Q: What is the target, and where does the nanobody sit?

A: It is the multifunctional methyltransferase subunit TRM112-like protein from Myxobolidae. The site spans helices and neighbouring loops, mixing hydrophobic side chains with lysines. Every structure here is modelled, and every verdict on binding is a prediction from the computed interface, not a measurement.

Q: Here is the target: MKLLVHNILKSNDPASKIGYPLKLQIDEKTELHINYNANTIKNLLTKIDYGVLCDVSRIAGYDKLPDMLPSPDQQDEEFLKMVHHALLEIDVVEGSLEDPDTGRVYQIHNGIPNMIIEFSHVKF

And the starting nanobody, our first reference: QVQLQESGGGLVQPGGSLRLSCAASGSIPYIFDMGWYRQTPGNQRELVATIINGRKKKYADSLKGRFTISRENAENTVYLQMNSLKPEDTAIYYCKYGIVTEDGEFQEYWGQGTQVTVSS

A model of the two together, with the target as the first chain:
């Protein structure tokens, strides 16, 4: 599971009020090589929850991201490459995702979060 | 592949209202954002409104208060409520979905567009 996928995932629990962000636990991770594209990262930065990315990147052992999103004129190529690495090059192979409202746990196996619950089927 | 179907366009008098809808079908792993853009002849497409991660709404500054973006929680459908329509709102309106694949790749999908004409 790439950290970008974590940034968009919400709980499927019907009892959940918000279900976001999911609490990440990492049992196994790997690093990927993904070709850098500055325009892709700039576009993503307008859409992602940056605070959530910072929190989970640190859980994954990547602490280079500044605590606060820099203003657009301060988003240089070095910063964009750090965001690229955090979003796309850190892959959670084994772990879990927990609903912060209900405590429901979703397993990550082979980099794939299982978001299925007993009474519904949710397609990713 | 994702397919987008727009509806709700047409001819309306100034001050009138329209509701656009855009339904997505096909394999949809993760929806990152859903939005509406518009285009007049000879100009680039401009943002009208978007919903990011089903929560955060953004509007073009000039349209805030007249247009409302919404979605149904259980549906892959986005709506644009357009009120107090003016002749300058005449354009082709496109829906756009930003999708993330299971492999974390971004894909953007556009509808074919629906014509909105505001004329007395």
């Amino acid at each position: 599971m790439k950290l970008l996928v974590h940034n968009i995932l919400k709980s499927n629990d019907p009892a959940s009020k918000i279900g976001y962000p999911l609490k990440l636990q990492i049992d196994e991770k790997t690093e990927l090589h993904i070709n850098y594209n500055a325009n892709t990262i700039k576009n993503l930065l307008t859409k992602i929850d940056y605070g959530v990315l910072c929190d989970v990147s640190r859980i994954a052992g990547y602490d280079k991201l500044p605590d606060m999103l820099p203003s657009p004129d301060q988003q240089d190529e070095e910063f964009l490459k750090m965001v690229h690495h955090a979003l796309l090059e850190i892959d959670v192979v084994e772990g879990s995702l927990e609903d912060p409202d209900t405590g429901r746990v979703y397993q990550i196996h082979n980099g794939i979060p299982n978001m299925i619950i007993e009474f519904s089927h949710v397609k990713f | 592949q994702v397919q987008l179907q727009e509806s709700g366009g047409g001819l309306v008098q100034p001050g009138g209202s329209l509701r656009l809808s855009c339904a997505a079908s096909g394999s949809i792993p993760y929806i990152f954002d859903m939005g509406w853009y518009r285009q007049t002849p000879g100009n680039q497409r401009e943002l009208v409104a978007t919903i990011i991660n089903g929560r955060k709404k953004k509007y073009a500054d000039s349209l805030k208060g007249r247009f409302t973006i919404s979605r149904e929680n259980a549906e892959n459908t986005v709506y644009l409520q357009m009120n107090s329509l003016k002749p300058e709102d005449t354009a082709i309106y496109y829906c756009k979905y930003g999708i993330v694949t299971e492999d974390g790749e971004f894909q953007e999908y556009w509808g074919q567009g629906t014509q909105v004409t505001v004329s007395s």

What if binder lysine 58 goes to threonine and glutamate 102 to leucine?

A: Lys58 in CDR2 hydrogen-bonds to the backbone of target Thr46; Glu102 in CDR3 has no steady contact. Predicted binding is about unchanged, so the reference stays. Neither new residue engages the target, suggesting that the hydrogen bond is dispensable.

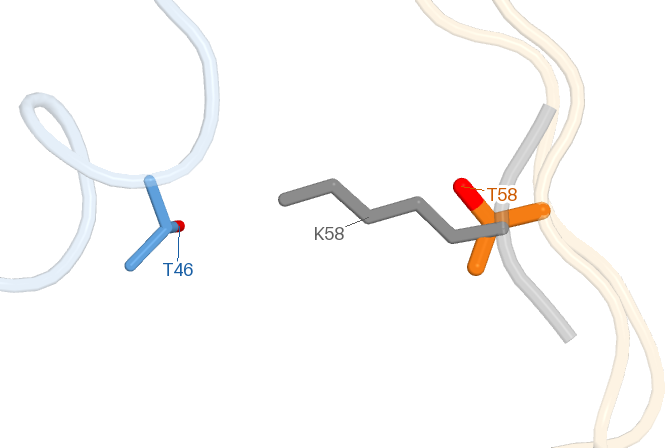
Lysine 58 to threonine beside target Thr46, with the old side chain gray, the new orange and the target blue. Only one of the repeated predictions is pictured each time, with dashes for its possible hydrogen bonds; the discussion ignores those that don't recur across predictions.

Q: What about proline 29 to isoleucine with phenylalanine 32 to arginine, in CDR1?

A: Pro29 has no lasting contact, but Phe32 rests against target Ile8, Leu44, Lys47 and Ile48. The mutant is predicted to impair binding severely. No reliable pose emerges; a positive charge probably suits this greasy, lysine-edged patch poorly.

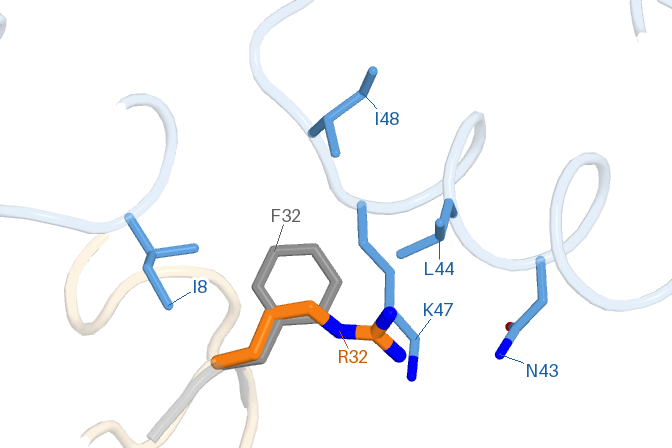
Phenylalanine 32 to arginine, overlaid on the reference pose near target Ile8, Leu44 and Lys47.

Q: And tyrosine 30 to alanine with phenylalanine 32 to serine?

A: Tyr30 covers target Val5 and Leu9, while Phe32 covers the patch around target Ile8. This pair is predicted to diminish binding greatly. The nanobody's placement becomes uncertain, plausibly because removing both rings sacrifices much hydrophobic surface.

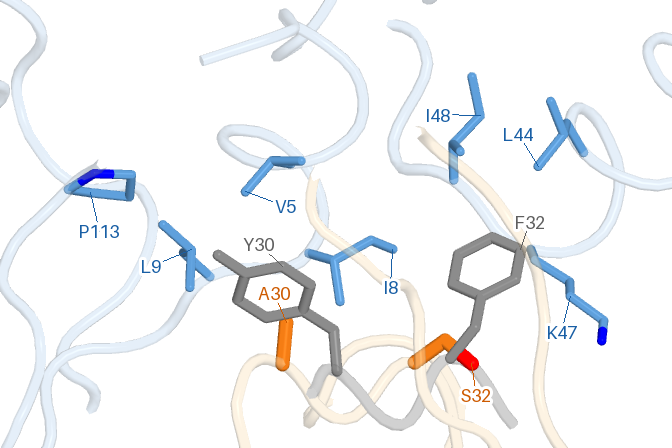
Tyrosine 30 to alanine and phenylalanine 32 to serine, with target Val5, Ile8, Leu9 and Leu44.

Q: How about isoleucine 28 to leucine and asparagine 53 to phenylalanine?

A: Ile28 in CDR1 lacks a steady partner; Asn53 in CDR2 lies against target Ile8. The mutations are predicted to impair binding. Without a trustworthy pose, crowding by the new ring is only a guess.

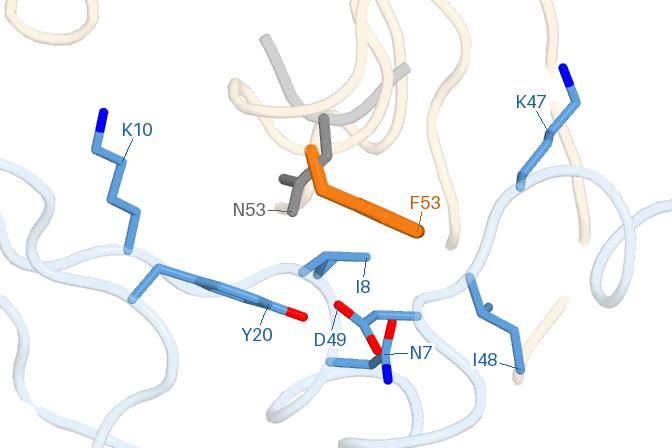
Asparagine 53 to phenylalanine near target Ile8, Lys10 and Tyr20.

Q: Lysine 56 to arginine, together with glutamate 102 to leucine?

A: Neither Lys56, in CDR2, nor Glu102 holds a steady contact. This mutant is predicted to improve binding and becomes the reference. Arg56 hydrogen-bonds to the backbone of target Lys47, and Leu102 grazes target Ile112. Arginine's reach and extra hydrogen-bond donors may help, though neither mutation appears alone.

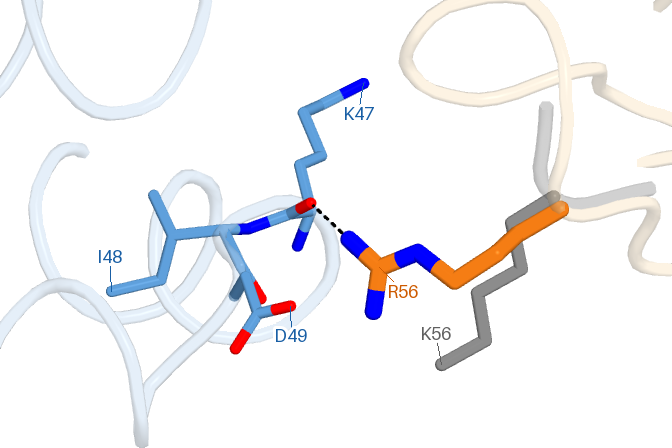
Lysine 56 to arginine beside target Lys47, Ile48 and Asp49.

Q: What follows from phenylalanine 32 to tryptophan and arginine 56 to glutamine?

A: Phe32 now touches target Leu4 as well as its earlier partners, and Arg56 has its backbone bond. The combination is predicted to diminish binding sharply. No dependable pose results; tryptophan may be too bulky, and glutamine too short to keep the bond.

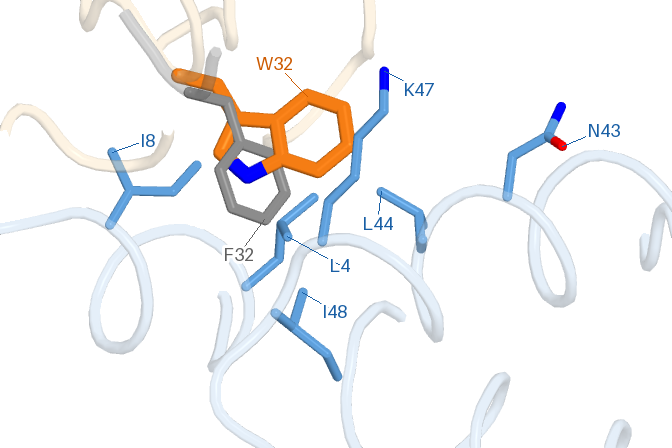
Phenylalanine 32 to tryptophan among target Leu4, Ile8, Leu44 and Lys47.

Q: And phenylalanine 32 to tryptophan with aspartate 33 to serine?

A: Beside Phe32 on its hydrophobic patch, Asp33 forms a salt bridge with target Lys47. Replacing both is predicted to impair binding heavily. The pose is unresolved, but added bulk and lost charge could each contribute.

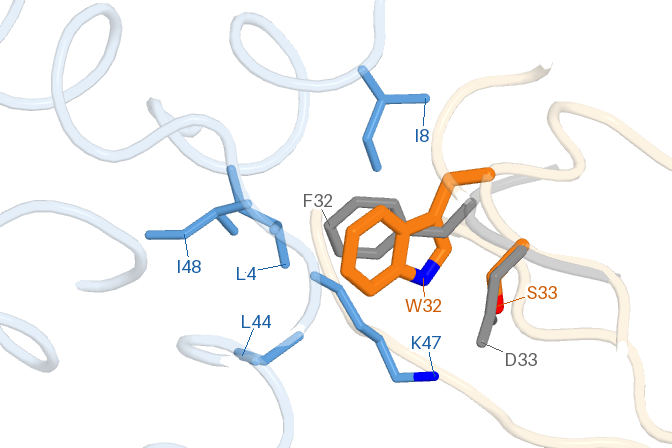
Phenylalanine 32 to tryptophan and aspartate 33 to serine, overlaid on the reference pose by target Ile8 and Lys47.

Q: What about arginine 55 to valine and glutamate 108 to serine?

A: Arg55 in CDR2 leans on target Tyr20, near the like charge of target Lys10. Glu108 in CDR3 hydrogen-bonds to target Asn43. The mutant is predicted to diminish binding greatly and cannot be placed reliably. Losing those contacts perhaps outweighs any relief from repulsion.

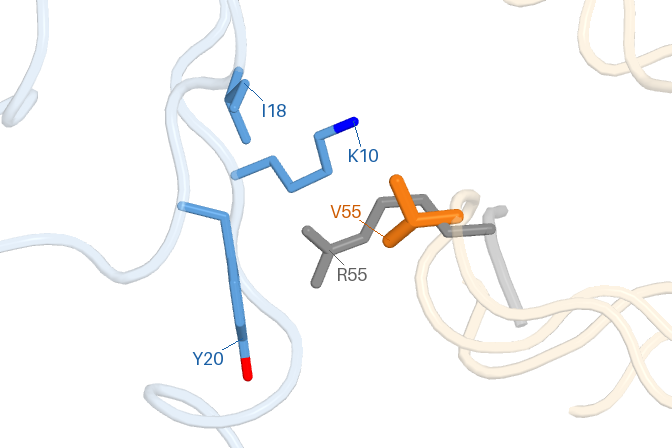
Arginine 55 to valine near target Lys10, Ile18 and Tyr20.

Q: Glycine 54 to leucine with arginine 56 to asparagine?

A: Gly54 brushes target Lys10, and Arg56 bonds to the target's Lys47 backbone. These CDR2 mutations are predicted to impair binding severely, leaving no convincing pose. The loop may need glycine's flexibility, or asparagine may fall short of the target.

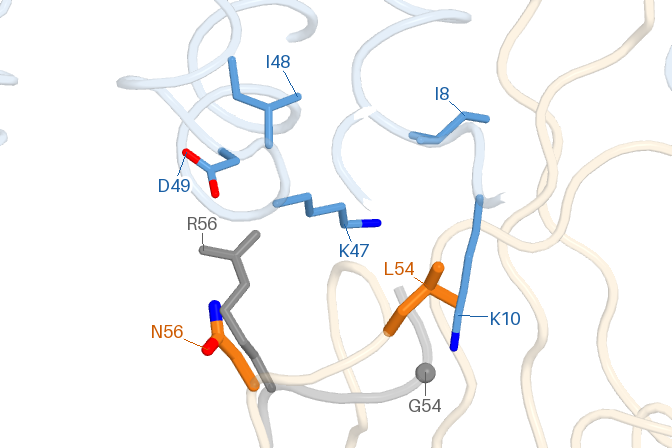
Glycine 54 to leucine and arginine 56 to asparagine, with target Lys10 and Lys47.

Q: How do phenylalanine 32 to proline and aspartate 33 to threonine fare?

A: The old residues supply packing around target Ile8 and the bridge to target Lys47. The change is predicted to diminish binding drastically. The geometry is uncertain, but proline could distort CDR1, and threonine cannot form a salt bridge.

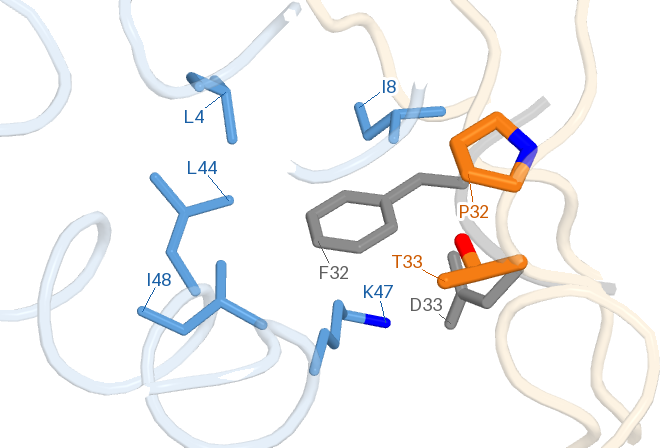
Phenylalanine 32 to proline and aspartate 33 to threonine, overlaid on the reference pose near target Ile8 and Lys47.

Q: And phenylalanine 32 to leucine with glutamate 105 to aspartate?

A: Phe32 touches target Leu4, Ile8, Leu44, Lys47 and Ile48; Glu105 in CDR3 has no regular partner. The pair is predicted to boost binding and becomes the reference. Leu32 keeps target Ile8 and Lys47, while Asp105 forms a salt bridge with target Lys2. Binder Tyr30 also gains target Ile8, and binder Glu108 bridges to target Lys47. A smaller hydrophobic residue may let its neighbours settle, but the two mutations' effects cannot be separated.

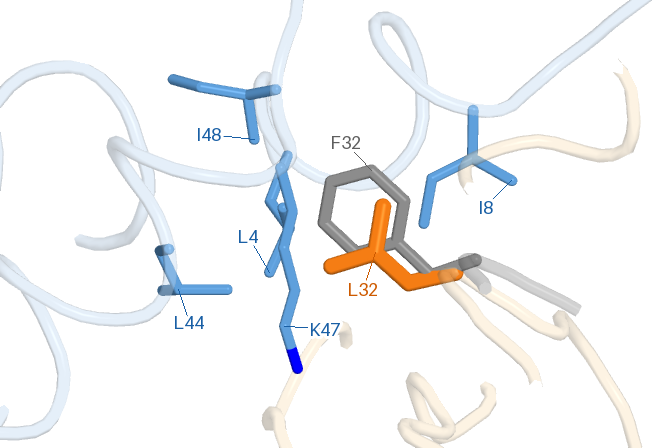
Phenylalanine 32 to leucine among target Leu4, Ile8, Leu44 and Lys47.

Q: What of leucine 32 to tyrosine and phenylalanine 106 to serine?

A: Leu32 meets target Ile8 and Lys47, and Phe106 in CDR3 covers target Leu44. This mutant is predicted to impair binding greatly. It has no clear pose; both replacements put hydroxyls where nonpolar contact is probably preferred.

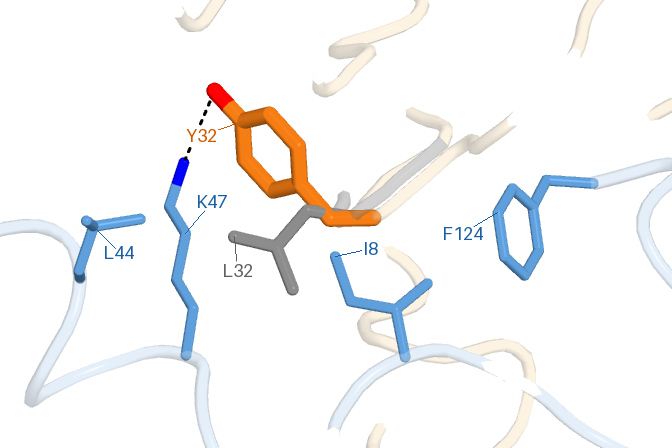
Leucine 32 to tyrosine near target Ile8, Leu44 and Lys47.

Q: Valine 100 to isoleucine and glycine 104 to valine, in CDR3?

A: Val100 sits against target Leu4 and Ile8; Gly104 skims target Lys2, Leu4, Val5 and Leu88. Together the mutations are predicted to diminish binding sharply. The pose shifts, with Ile100 on target Leu4 and Leu44, and Val104 on target Leu88. Binder Asp33 loses its packing against target Lys47, and binder Asp103 its backbone hydrogen bond to target Lys2. The extra bulk likely displaces the nanobody.

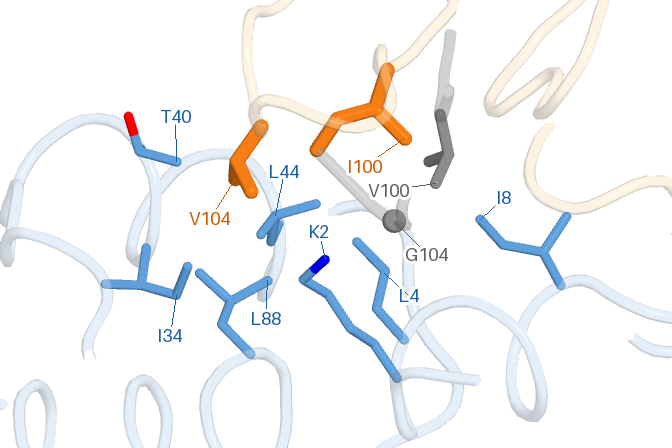
Valine 100 to isoleucine and glycine 104 to valine, with target Leu4, Ile8, Leu44 and Leu88.

Q: How about isoleucine 52 to glutamate and aspartate 105 to asparagine?

A: Ile52 in CDR2 lies along target Lys47, and Asp105 pairs with target Lys2. The mutant is predicted to impair binding. Glu52 only grazes target Thr46 and Lys47, and Asn105 scarcely reaches Lys2. Lost packing and a lost salt bridge may both matter.

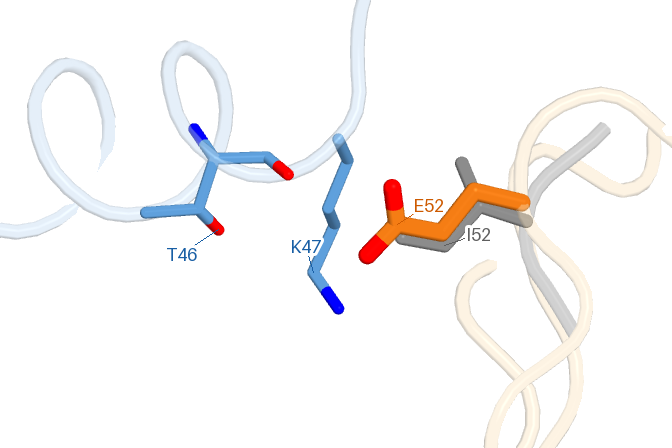
Isoleucine 52 to glutamate beside target Thr46 and Lys47.

Q: And lysine 58 to threonine with threonine 101 to serine?

A: In this reference, neither Lys58 nor CDR3's Thr101 has a steady contact. The mutations are predicted to improve binding, and both carry forward. Thr58 remains unengaged and Ser101 just brushes target Val5, so the contacts do not explain the gain.

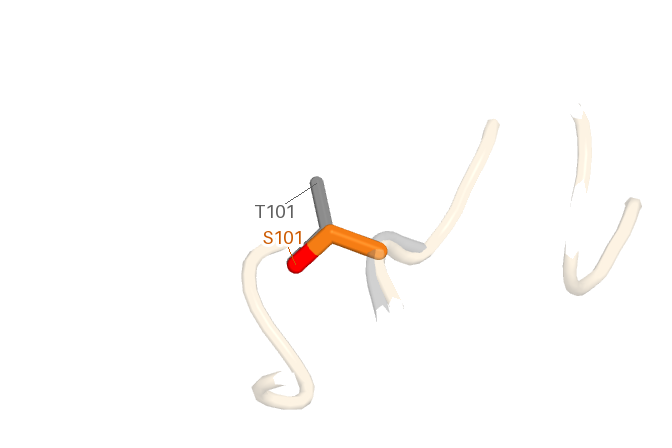
Threonine 101 to serine, with no target residue close enough to draw.

Q: What about aspartate 33 to asparagine and arginine 56 to histidine?

A: Asp33 bridges to target Lys47; Arg56 now only skims target Lys47 and Ile48. This pair is predicted to diminish binding. Asn33 keeps the packing without the salt bridge, and His56 has no stable contact. The lost charge pair is a likely cause, even though binder Lys96 no longer sits near the like charge of Lys47.

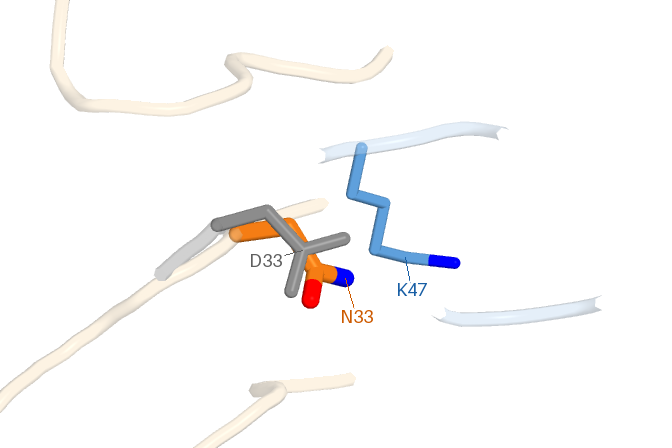
Aspartate 33 to asparagine beside target Lys47.

Q: Which design comes out best?

A: The current reference, carrying Leu32, Arg56, Thr58, Ser101, Leu102 and Asp105. Its modelled interface is confident, and this set is predicted to improve binding greatly over the start.

Its sequence is: QVQLQESGGGLVQPGGSLRLSCAASGSIPYILDMGWYRQTPGNQRELVATIINGRRKTYADSLKGRFTISRENAENTVYLQMNSLKPEDTAIYYCKYGIVSLDGDFQEYWGQGTQVTVSS

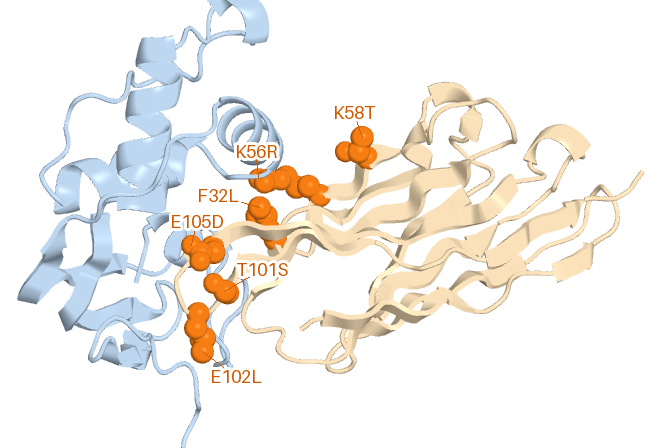
The final complex, with the target pale blue, the binder pale orange and the mutated side chains as orange spheres.

Q: So what does this target want from a binder?

A: The predictions favor hydrophobic cover for target Leu4, Val5, Ile8, Leu9 and Leu44, supplied by binder Tyr30, Leu32, Val100 and Phe106. They also favor acids facing the target's lysines: Asp33 and Glu108 for Lys47, and Asp105 for Lys2. Binder Ile52 adds nonpolar contact along Lys47, binder Asn53 and Asp103 add backbone hydrogen bonds, and arginine appears preferable at 56.

Because the mutations come in pairs, single-position lessons remain inferences. Still, the predictions argue against charged, polar, oversized or proline residues at binder position 32, extra bulk at glycines 54 and 104, and neutralizing the acids that meet the target's lysines.